Client: The target is a LOB domain-containing protein from Mesangiospermae: MIYGRCAACKYLRRRCPLDCIFSPYFPSNDPERFSCVHKIYGASNVGKMLQQLPDHLRAPAADCLCYEARCRIQDPVYGCVGIISLLDQQIQTAENQLAETKAEIAVLAMHNNFHK

The starting antibody Fv, with heavy (HC) and light (LC) chains each numbered sequentially, is: VH: EVQLLESGGGLVQPGGSLRLSCAASGFTFSDFEMSWVRQAPGKGLEWVSSIENEDGSTYYADSVKGRFTISRDNSKNTLYLQMNSLRAEDTAVYYCARLPTRISPGKVAEPVWGQGTTVTVSS VL: QAVLTQPASLSASPGASASLTCTLRSGISVGSKNIYWYQQKPGSPPQYLLRYYSDSDKQQGSGVPSRFSGSKDASANAGILLISGLQSEDEADYYCMIRHDDADVFGGGTKLTVL

A model of the two together, with the target as the first chain:
């Protein structure tokens, strides 16, 4: 593990505070992780969001902010809601296909019973 | 064991130059930010400068900015301080130090101090 | 106004306790800072004692007796170094340190006399 500045402080071109709110969640070996959240939210806003949370919730919050930022970068209009909508369409299509298949099986099963 | 050993101090006239060296042993030097801290006779500790281990970013106290240059050679486990345009108020014992840095979540490396080298700036 | 303020001197009796304060300038909250403490005896370099951020986030220096401990006084905006069971070898100068902006900042130091 490399000692020194976290990814956030490297990106911001500042000396890392010893009590840095970013350091536990934005390691120096993953600079893209911080650059994503900075691009979408800004460092000040991310810092405030994390500081307002209890310590044990900060890591999952940082993970979620990173995922949401990446989605927003890839899809500027819908972000992660675009993924949710696509998955919802896929679920509906699969459910429709399943219902059609079940109906076909039921018809075939009834046909078999009349010839036996 | 972790050790820091300074050298290069001496007597120099105002306006002169001097280069301090600090030999490090007992730890992976290239993993750590390194610092210089000075102490004028009968006075307290004053941070002078620090240098990052990875990208070599440097930081200076306002009192020395533009006159002092911190550097390191990780292949020789050595920290340097080039002091130019020296003034009487730069007279001090200069300590090489591994001051606090982040190492992992919830951990901070224990600070280590050298023995110091004396710089006297006098006519 | 100095970033860190320490009383210049403090006296206490052997076996008693000494409470050394390190007051941060207004505008800098003690709650947001790691407070580092160093001991320095005449003719010697400083020696690391401990770091205190909170009761769950602190570090005792290697070989430093447990009678040295850190705390914070939020109402005074100060870090505290407590030395209990004072011994004659505890007579020394004591410095606090924080990182503020891009600088490491030391207090002016407290000379502890054990009488």
């Amino acid at each position: 593990m490399i000692y020194g500045r976290c990814a956030a402080c490297k990106y911001l071109r500042r000396r890392c505070p010893l009590d840095c709110i970013f350091s536990p969640y934005f390691p120096s070996n993953d600079p893209e992780r911080f650059s994503c959240v900075h691009k979408i939210y800004g460092a000040s806003n991310v810092g405030k969001m994390l500081q307002q949370l209890p310590d044990h919730l900060r890591a999952p919050a940082a993970d979620c902010l990173c995922y949401e930022a990446r989605c927003r970068i890839q899809d500027p209009v819908y972000g992660c809601v675009g993924i949710i909508s696509l998955l919802d369409q896929q679920i509906q299509t699969a459910e429709n296909q399943l219902a059609e298949t079940k109906a076909e099986i039921a018809v075939l099963a009834m046909h078999n019973n009349f010839h036996k | 064991e972790v050790q820091l050993l300074e050298s290069g101090g001496g007597l120099v006239q105002p306006g002169g130059s001097l280069r301090l060296s600090c030999a490090a042993s007992g730890f992976t030097f290239s993993d750590f930010e390194m610092s210089w801290v000075r102490q004028a006779p009968g006075k307290g500790l004053e941070w002078v400068s620090s240098i990052e281990n990875e990208d070599g970013s440097t930081y200076y106290a306002d009192s020395v900015k533009g006159r002092f240059t911190i550097s390191r050679d990780n292949s020789k486990n050595t920290l340097y301080l080039q002091m130019n345009s020296l003034r009487a108020e730069d007279t001090a014992v200069y300590y090489c130090a591994r001051l606090p840095t982040r190492i992992s979540p919830g951990k901070v490396a224990e600070p280590v101090w050298g023995q110091g080298t004396t710089v006297t700036v006098s006519s | 106004q100095a970033v860190l303020t320490q009383p210049a001197s403090l006296s206490a009796s052997p076996g008693a306790s000494a409470s050394l304060t390190c007051t941060l300038r207004s505008g800098i909250s003690v709650g947001s800072k790691n407070i580092y403490w160093y001991q320095q005896k005449p003719g010697s370099p400083p020696q690391y004692l401990l770091r205190y951020y909170s009761d769950s986030d602190k570090q005792q220096g290697s070989g430093v007796p447990s009678r040295f401990s850190g705390s914070k006084d939020a109402s005074a905006n100060a870090g505290i170094l407590l030395i209990s069971g004072l011994q004659s070898e505890d007579e020394a100068d004591y410095y606090c340190m924080i990182r503020h902006d891009d600088a490491d900042v030391f207090g002016g130091g407290t000379k502890l006399t054990v009488l």

Consultant: Every structure and outcome here reflects a computed prediction of the interface, not a laboratory measurement.

Client: What happens with HC Arg102Pro in CDR-H3, plus LC Arg99Tyr and Asp104Asn in CDR-L3?

Consultant: This mutant is predicted to be damaging. In the parent, HC Arg102 hydrogen-bonds to the target backbone at Gly4 and Leu18, LC Arg99 does so at Cys16, and LC Asp104 forms a salt bridge with target Arg15. The mutant cannot be placed reliably on the target, so which change matters is unclear.

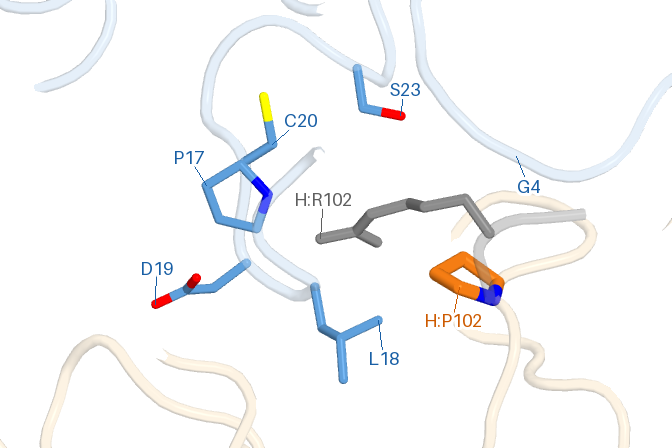
HC Arg102Pro is overlaid on the parent's pose near target Gly4, Leu18 and Ser23, with the old side chain gray, the new one orange and target residues blue. The close-ups each come from a single predicted structure, whose polar contacts are dashed; only those that persist from model to model count as bonds in the text.

Client: What about HC Leu99Glu in CDR-H3?

Consultant: It is predicted to be strongly advantageous and becomes the parent. Leucine has no stable target contact, whereas glutamate forms a salt bridge with target Arg15. That arginine already pairs with HC Glu33 and LC Asp104, so a third acid plausibly completes a negative pocket. Elsewhere, contacts appear with target Arg14, Leu18 and Asp19, while several with target Tyr3 disappear.

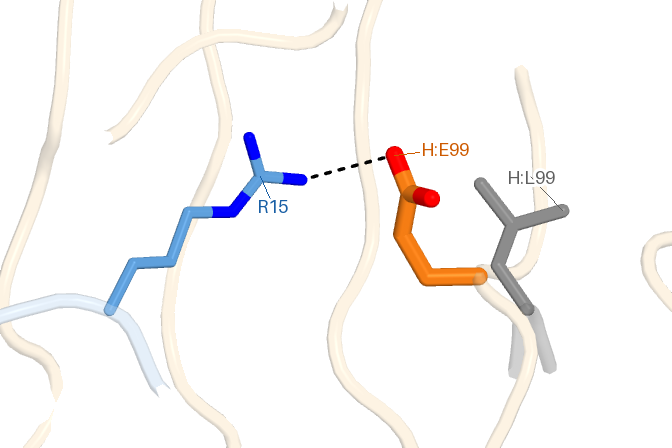
HC Leu99Glu is shown with target Arg15.

Client: And HC Asp55Glu in CDR-H2?

Consultant: The change is predicted to be damaging. Both acids form a salt bridge with target Arg5, so the contacts do not explain it. Glutamate's extra methylene may fit the spacing less well.

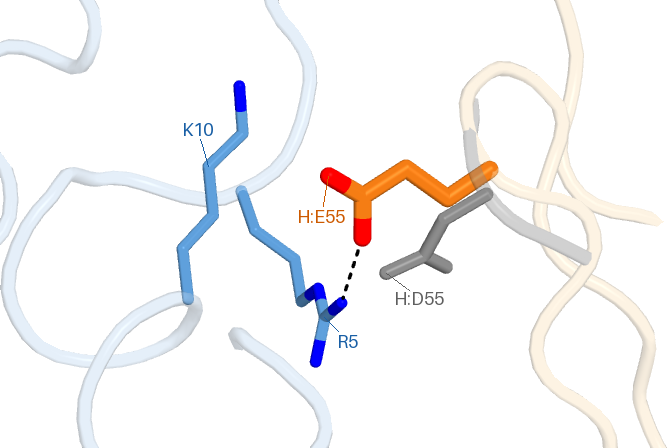
HC Asp55Glu appears beside target Arg5 and Lys10.

Client: How does LC Asn34Tyr in CDR-L1 fare?

Consultant: It is predicted to be tolerated, without gain, so the parent stays. Asparagine hydrogen-bonds to target Asp19 through both backbone and side chain. Tyrosine keeps the backbone bond and rests against target Leu18 and Asp19, while LC Tyr53 loses its contact with that aspartate. Gains and losses may cancel.

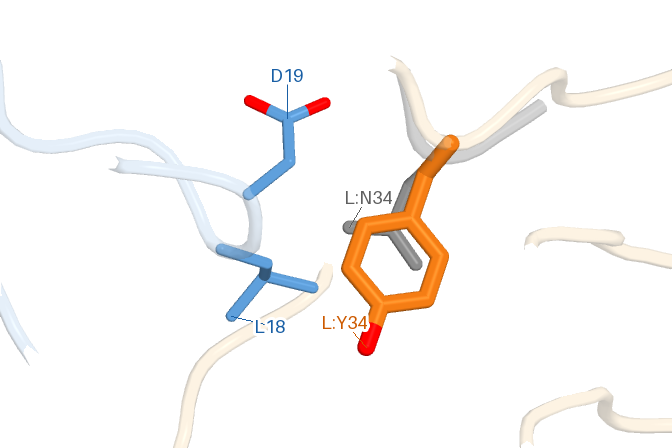
LC Asn34Tyr is drawn with target Leu18 and Asp19.

Client: What does HC Arg102Ile do in CDR-H3?

Consultant: This one is predicted to be severely damaging. The parent's arginine makes a backbone-to-backbone hydrogen bond with target Tyr3, while isoleucine instead lies against target Tyr3 and Leu18. A beta-branched side chain may shift the loop in a way that hydrophobic contact cannot repay.

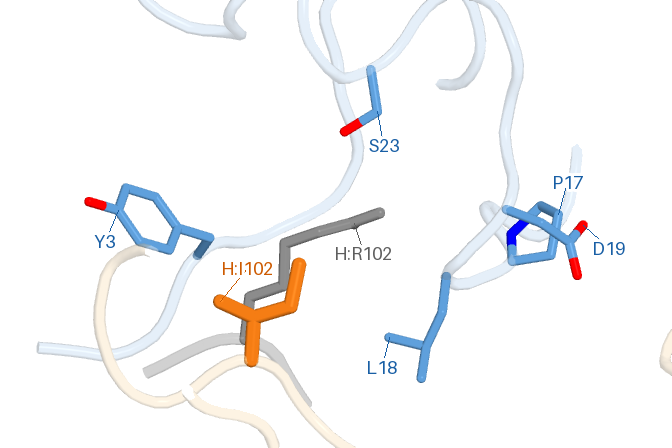
HC Arg102Ile is shown among target Tyr3, Pro17, Leu18, Asp19 and Ser23.

Client: Suppose HC Tyr59Ile in CDR-H2 comes with HC Ile103Val in CDR-H3 and LC Ala103Gly in CDR-L3?

Consultant: Together they are predicted to be highly damaging. HC Tyr59 hydrogen-bonds to target Arg5 and lies against target Arg14 and Arg15; isoleucine, lacking the ring and hydroxyl, keeps only the last contact. The bond from HC Ser57 to target Arg5 and the HC Glu99 salt bridge also vanish. The other two positions only graze the target, making the tyrosine's loss the likeliest cause, though it is not isolated.

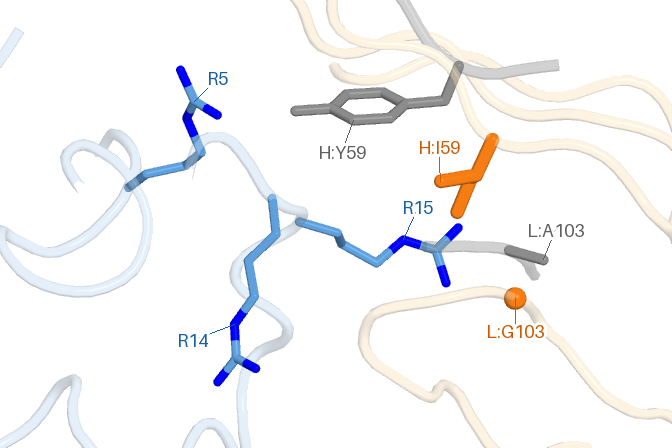
HC Tyr59Ile and LC Ala103Gly appear with target Arg5, Arg14 and Arg15.

Client: What about HC Glu54Tyr in CDR-H2 with HC Glu99Gln in CDR-H3?

Consultant: The pair is predicted to be very damaging. In the parent, these glutamates form salt bridges with target Lys10 and Arg15, respectively. Removing two negative charges opposite a basic surface is a plausible cause, but the mutant has no trustworthy pose to inspect.

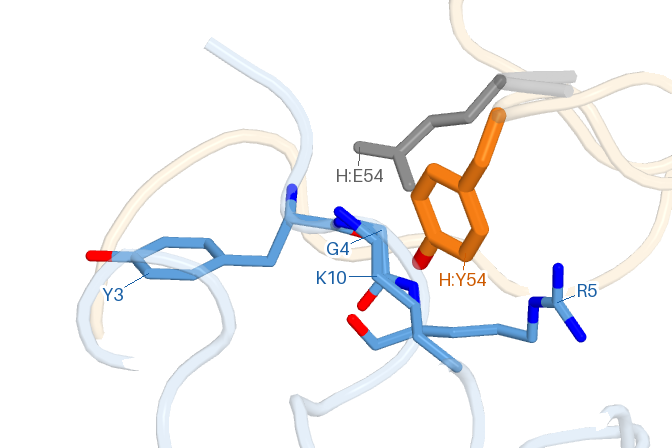
HC Glu54Tyr is laid onto the parent's pose near target Tyr3, Gly4, Arg5 and Lys10.

Client: And HC Pro105Ala in CDR-H3?

Consultant: Alanine is predicted to be tolerated, leaving the parent in place. Proline rests against target Tyr3, and alanine makes no lasting contact, which suggests that this packing contributes little.

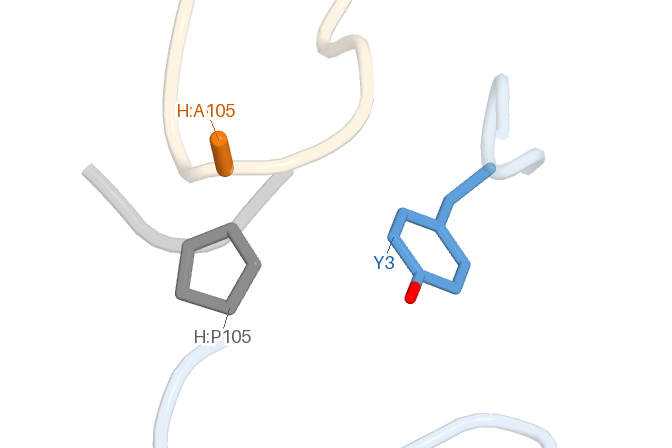
HC Pro105Ala is shown with target Tyr3.

Client: How do HC Glu99Gln and Ser104Val, both in CDR-H3, compare with the parent?

Consultant: They are predicted to be damaging. Glutamine has roughly glutamate's shape without its charge, and the salt bridge to target Arg15 fades to a glancing contact. HC position 104 only skims the target's N-terminal end with either residue. Lost charge is the likelier explanation, although valine could contribute.

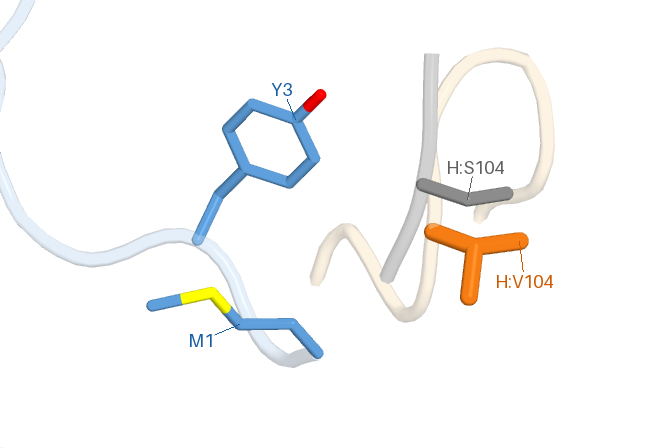
HC Ser104Val appears near target Met1 and Tyr3.

Client: What of LC Lys33Tyr in CDR-L1 with LC Ala103Ile in CDR-L3?

Consultant: That combination is predicted to be severely damaging. The original residues merely brush target Asp19 and Arg15, respectively, and no dependable pose emerges for the mutant. Such faint contacts do not explain so large an effect.

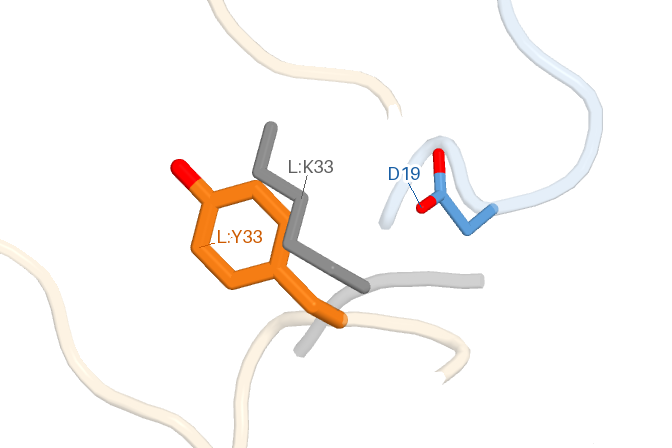
LC Lys33Tyr is drawn with target Asp19.

Client: And HC Pro105Leu in CDR-H3 with LC Lys33Ser in CDR-L1?

Consultant: This mutant is also predicted to be highly damaging. The parent's proline contacts target Tyr3 and its lysine grazes target Asp19, but the mutant's placement is uncertain. Both mutants replacing LC Lys33 fare badly, hinting that it matters, yet each carries another change.

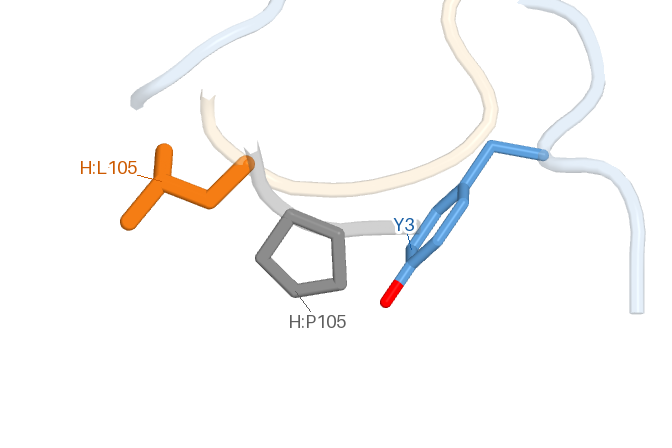
HC Pro105Leu is superimposed on the parent's pose beside target Tyr3.

Client: What does HC Pro105Asn do alone?

Consultant: It is predicted to be tolerated, with no advantage, and is not kept. Asparagine only brushes target Tyr3, where proline sits against it. As with alanine, this CDR-H3 contact seems dispensable.

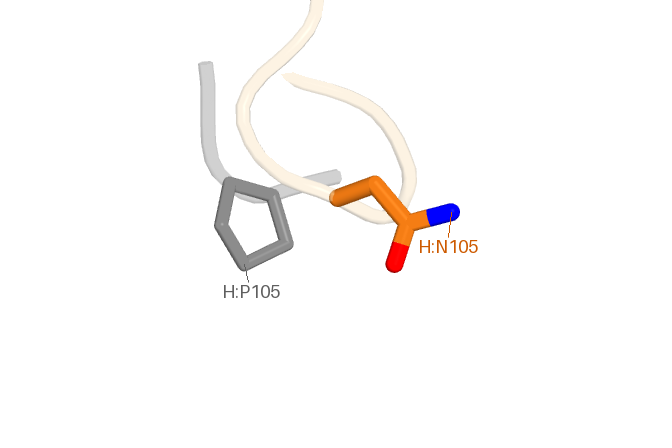
HC Pro105Asn is shown with the parent laid onto the mutant's pose and no target residue near enough to draw.

Client: How about HC Glu52Tyr and Asn53Gln in CDR-H2?

Consultant: These changes are predicted to be advantageous, and both carry forward. Tyrosine gives up glutamate's salt bridge with target Arg5, but lies against target Arg5 and Arg15 and hydrogen-bonds to the backbone of target Cys16. Aromatic rings suit arginine's flat guanidinium group, which may help. Glutamine grazes target Tyr3 and Gly4, where asparagine has no steady contact. HC Tyr59 also gains contacts with target Arg13, while HC Glu54 loses its bridge to target Lys10. Neither change can take sole credit.

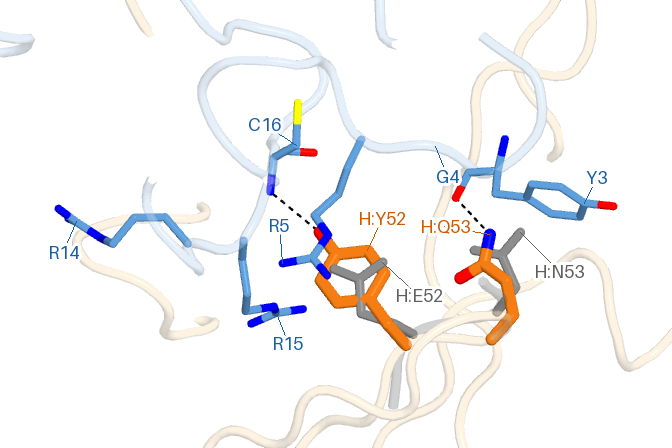
HC Glu52Tyr and Asn53Gln appear with target Tyr3, Gly4, Arg5, Arg15 and Cys16.

Client: What happens with HC Ser57Asp in CDR-H2, plus LC Arg99Ile and Ala103Arg in CDR-L3?

Consultant: The trio is predicted to be advantageous and becomes the parent. Aspartate replaces serine's hydrogen bond to target Arg5 with salt bridges to target Arg5 and Arg13. Isoleucine keeps the contact with target Pro17 while removing a positive charge near target Arg15, which LC position 103 only skims before and after. HC Glu54 regains its salt bridge, though HC Ser50 loses a hydrogen bond to target Arg15. Better charge matching is a reasonable inference, but the contributions cannot be separated.

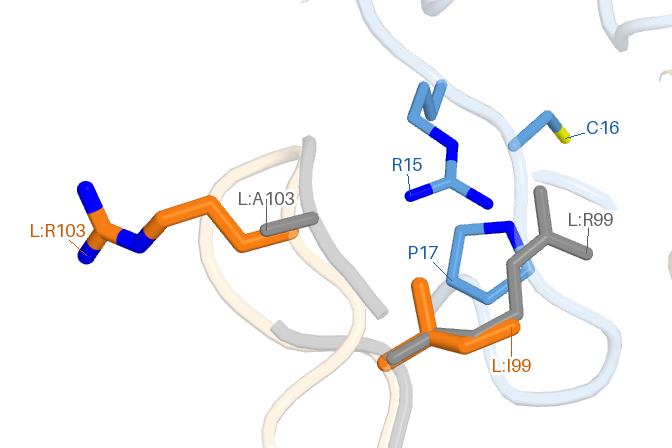
LC Arg99Ile and Ala103Arg are shown with target Arg15, Cys16 and Pro17.

Client: And HC Ser35Gly in CDR-H1 with LC Arg103Met in CDR-L3?

Consultant: The prediction is that they are tolerated, so the parent stands. Both original residues sit at the fringe of target Arg15; methionine stays there, while glycine makes no stable contact. Packing by HC Ser50 on target Arg15 and HC Tyr59 on target Arg13 is lost at little apparent cost.

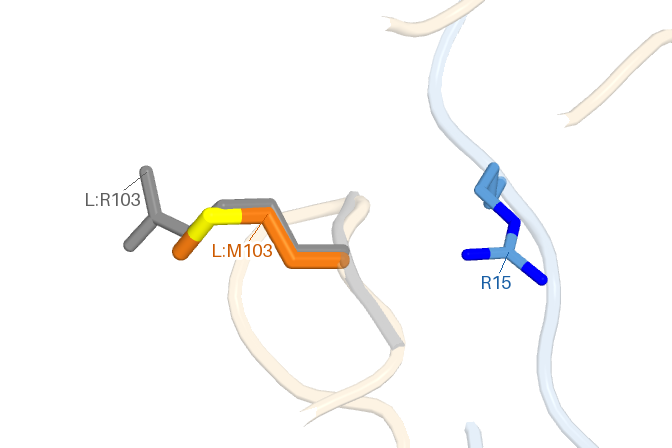
LC Arg103Met is drawn beside target Arg15.

Client: What about HC Ser35Asn in CDR-H1 with LC Asp101Gln in CDR-L3?

Consultant: This mutant is predicted to be tolerated, roughly level with the parent, and is not adopted. Asparagine, like serine, hardly reaches target Arg15. Glutamine loses aspartate's salt bridge with target Arg14, and the bridge from HC Glu54 to target Lys10 also goes. LC Asp102 pairs with target Arg14 too, which may cushion the loss.

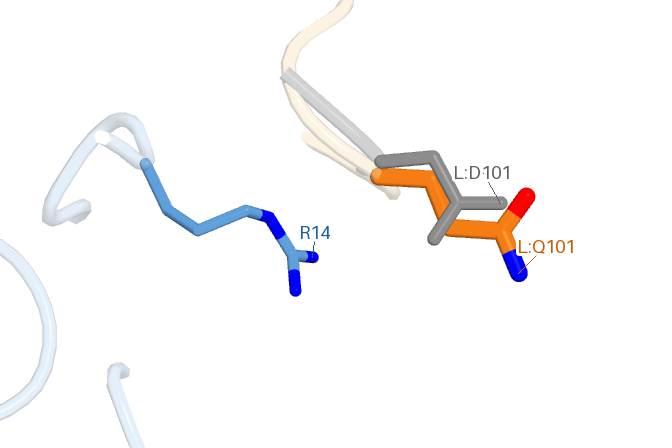
LC Asp101Gln appears with target Arg14.

Client: Which design comes out best overall?

Consultant: The one carrying HC Glu52Tyr, Asn53Gln, Ser57Asp and Leu99Glu with LC Arg99Ile and Ala103Arg. This set is predicted to be strongly advantageous over the start, and its interface is modelled with confidence.

Its sequence is: VH: EVQLLESGGGLVQPGGSLRLSCAASGFTFSDFEMSWVRQAPGKGLEWVSSIYQEDGDTYYADSVKGRFTISRDNSKNTLYLQMNSLRAEDTAVYYCAREPTRISPGKVAEPVWGQGTTVTVSS VL: QAVLTQPASLSASPGASASLTCTLRSGISVGSKNIYWYQQKPGSPPQYLLRYYSDSDKQQGSGVPSRFSGSKDASANAGILLISGLQSEDEADYYCMIIHDDRDVFGGGTKLTVL

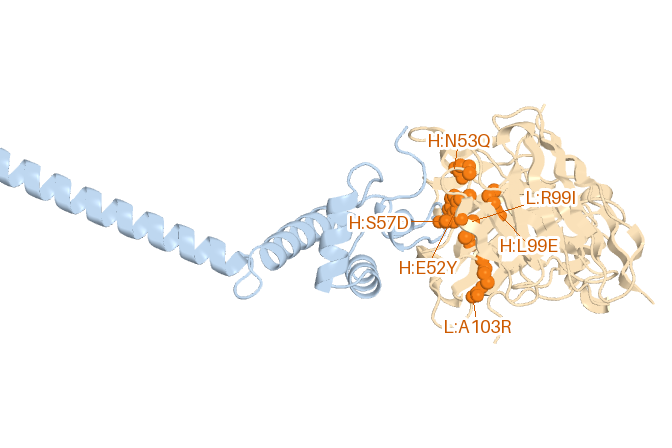
The whole final complex shows the target in pale blue and the binder in pale orange, with side chains that differ from the start as orange spheres.

Client: So what does this target want from a binder?

Consultant: The predictions favor acids around its arginine-rich loops. Target Arg15 is central, paired with HC Glu33, HC Glu99 and LC Asp104, and HC Glu99 has the clearest support from a single change. HC Asp55 and Asp57 meet target Arg5, the latter also reaching target Arg13, while LC Asp102 engages target Arg14.

They also favor tyrosines at HC 52 and 59, which lie against arginines and hydrogen-bond to the target backbone. Hydrophobic LC Ile99 and HC Val108 cover target Pro17 and Leu18. There is some latitude at HC 35 and LC 34, 101 and 103, and HC 105 accepts alanine or asparagine.

The predictions argue against neutralizing HC Glu99, lengthening HC Asp55 to glutamate, or putting isoleucine at HC 102. Combined changes suggest, less firmly, keeping HC Tyr59 and LC Lys33 and avoiding a positive charge at LC 99. Some salt bridges can go with little predicted cost, so where an acid sits appears to matter more than how many there are.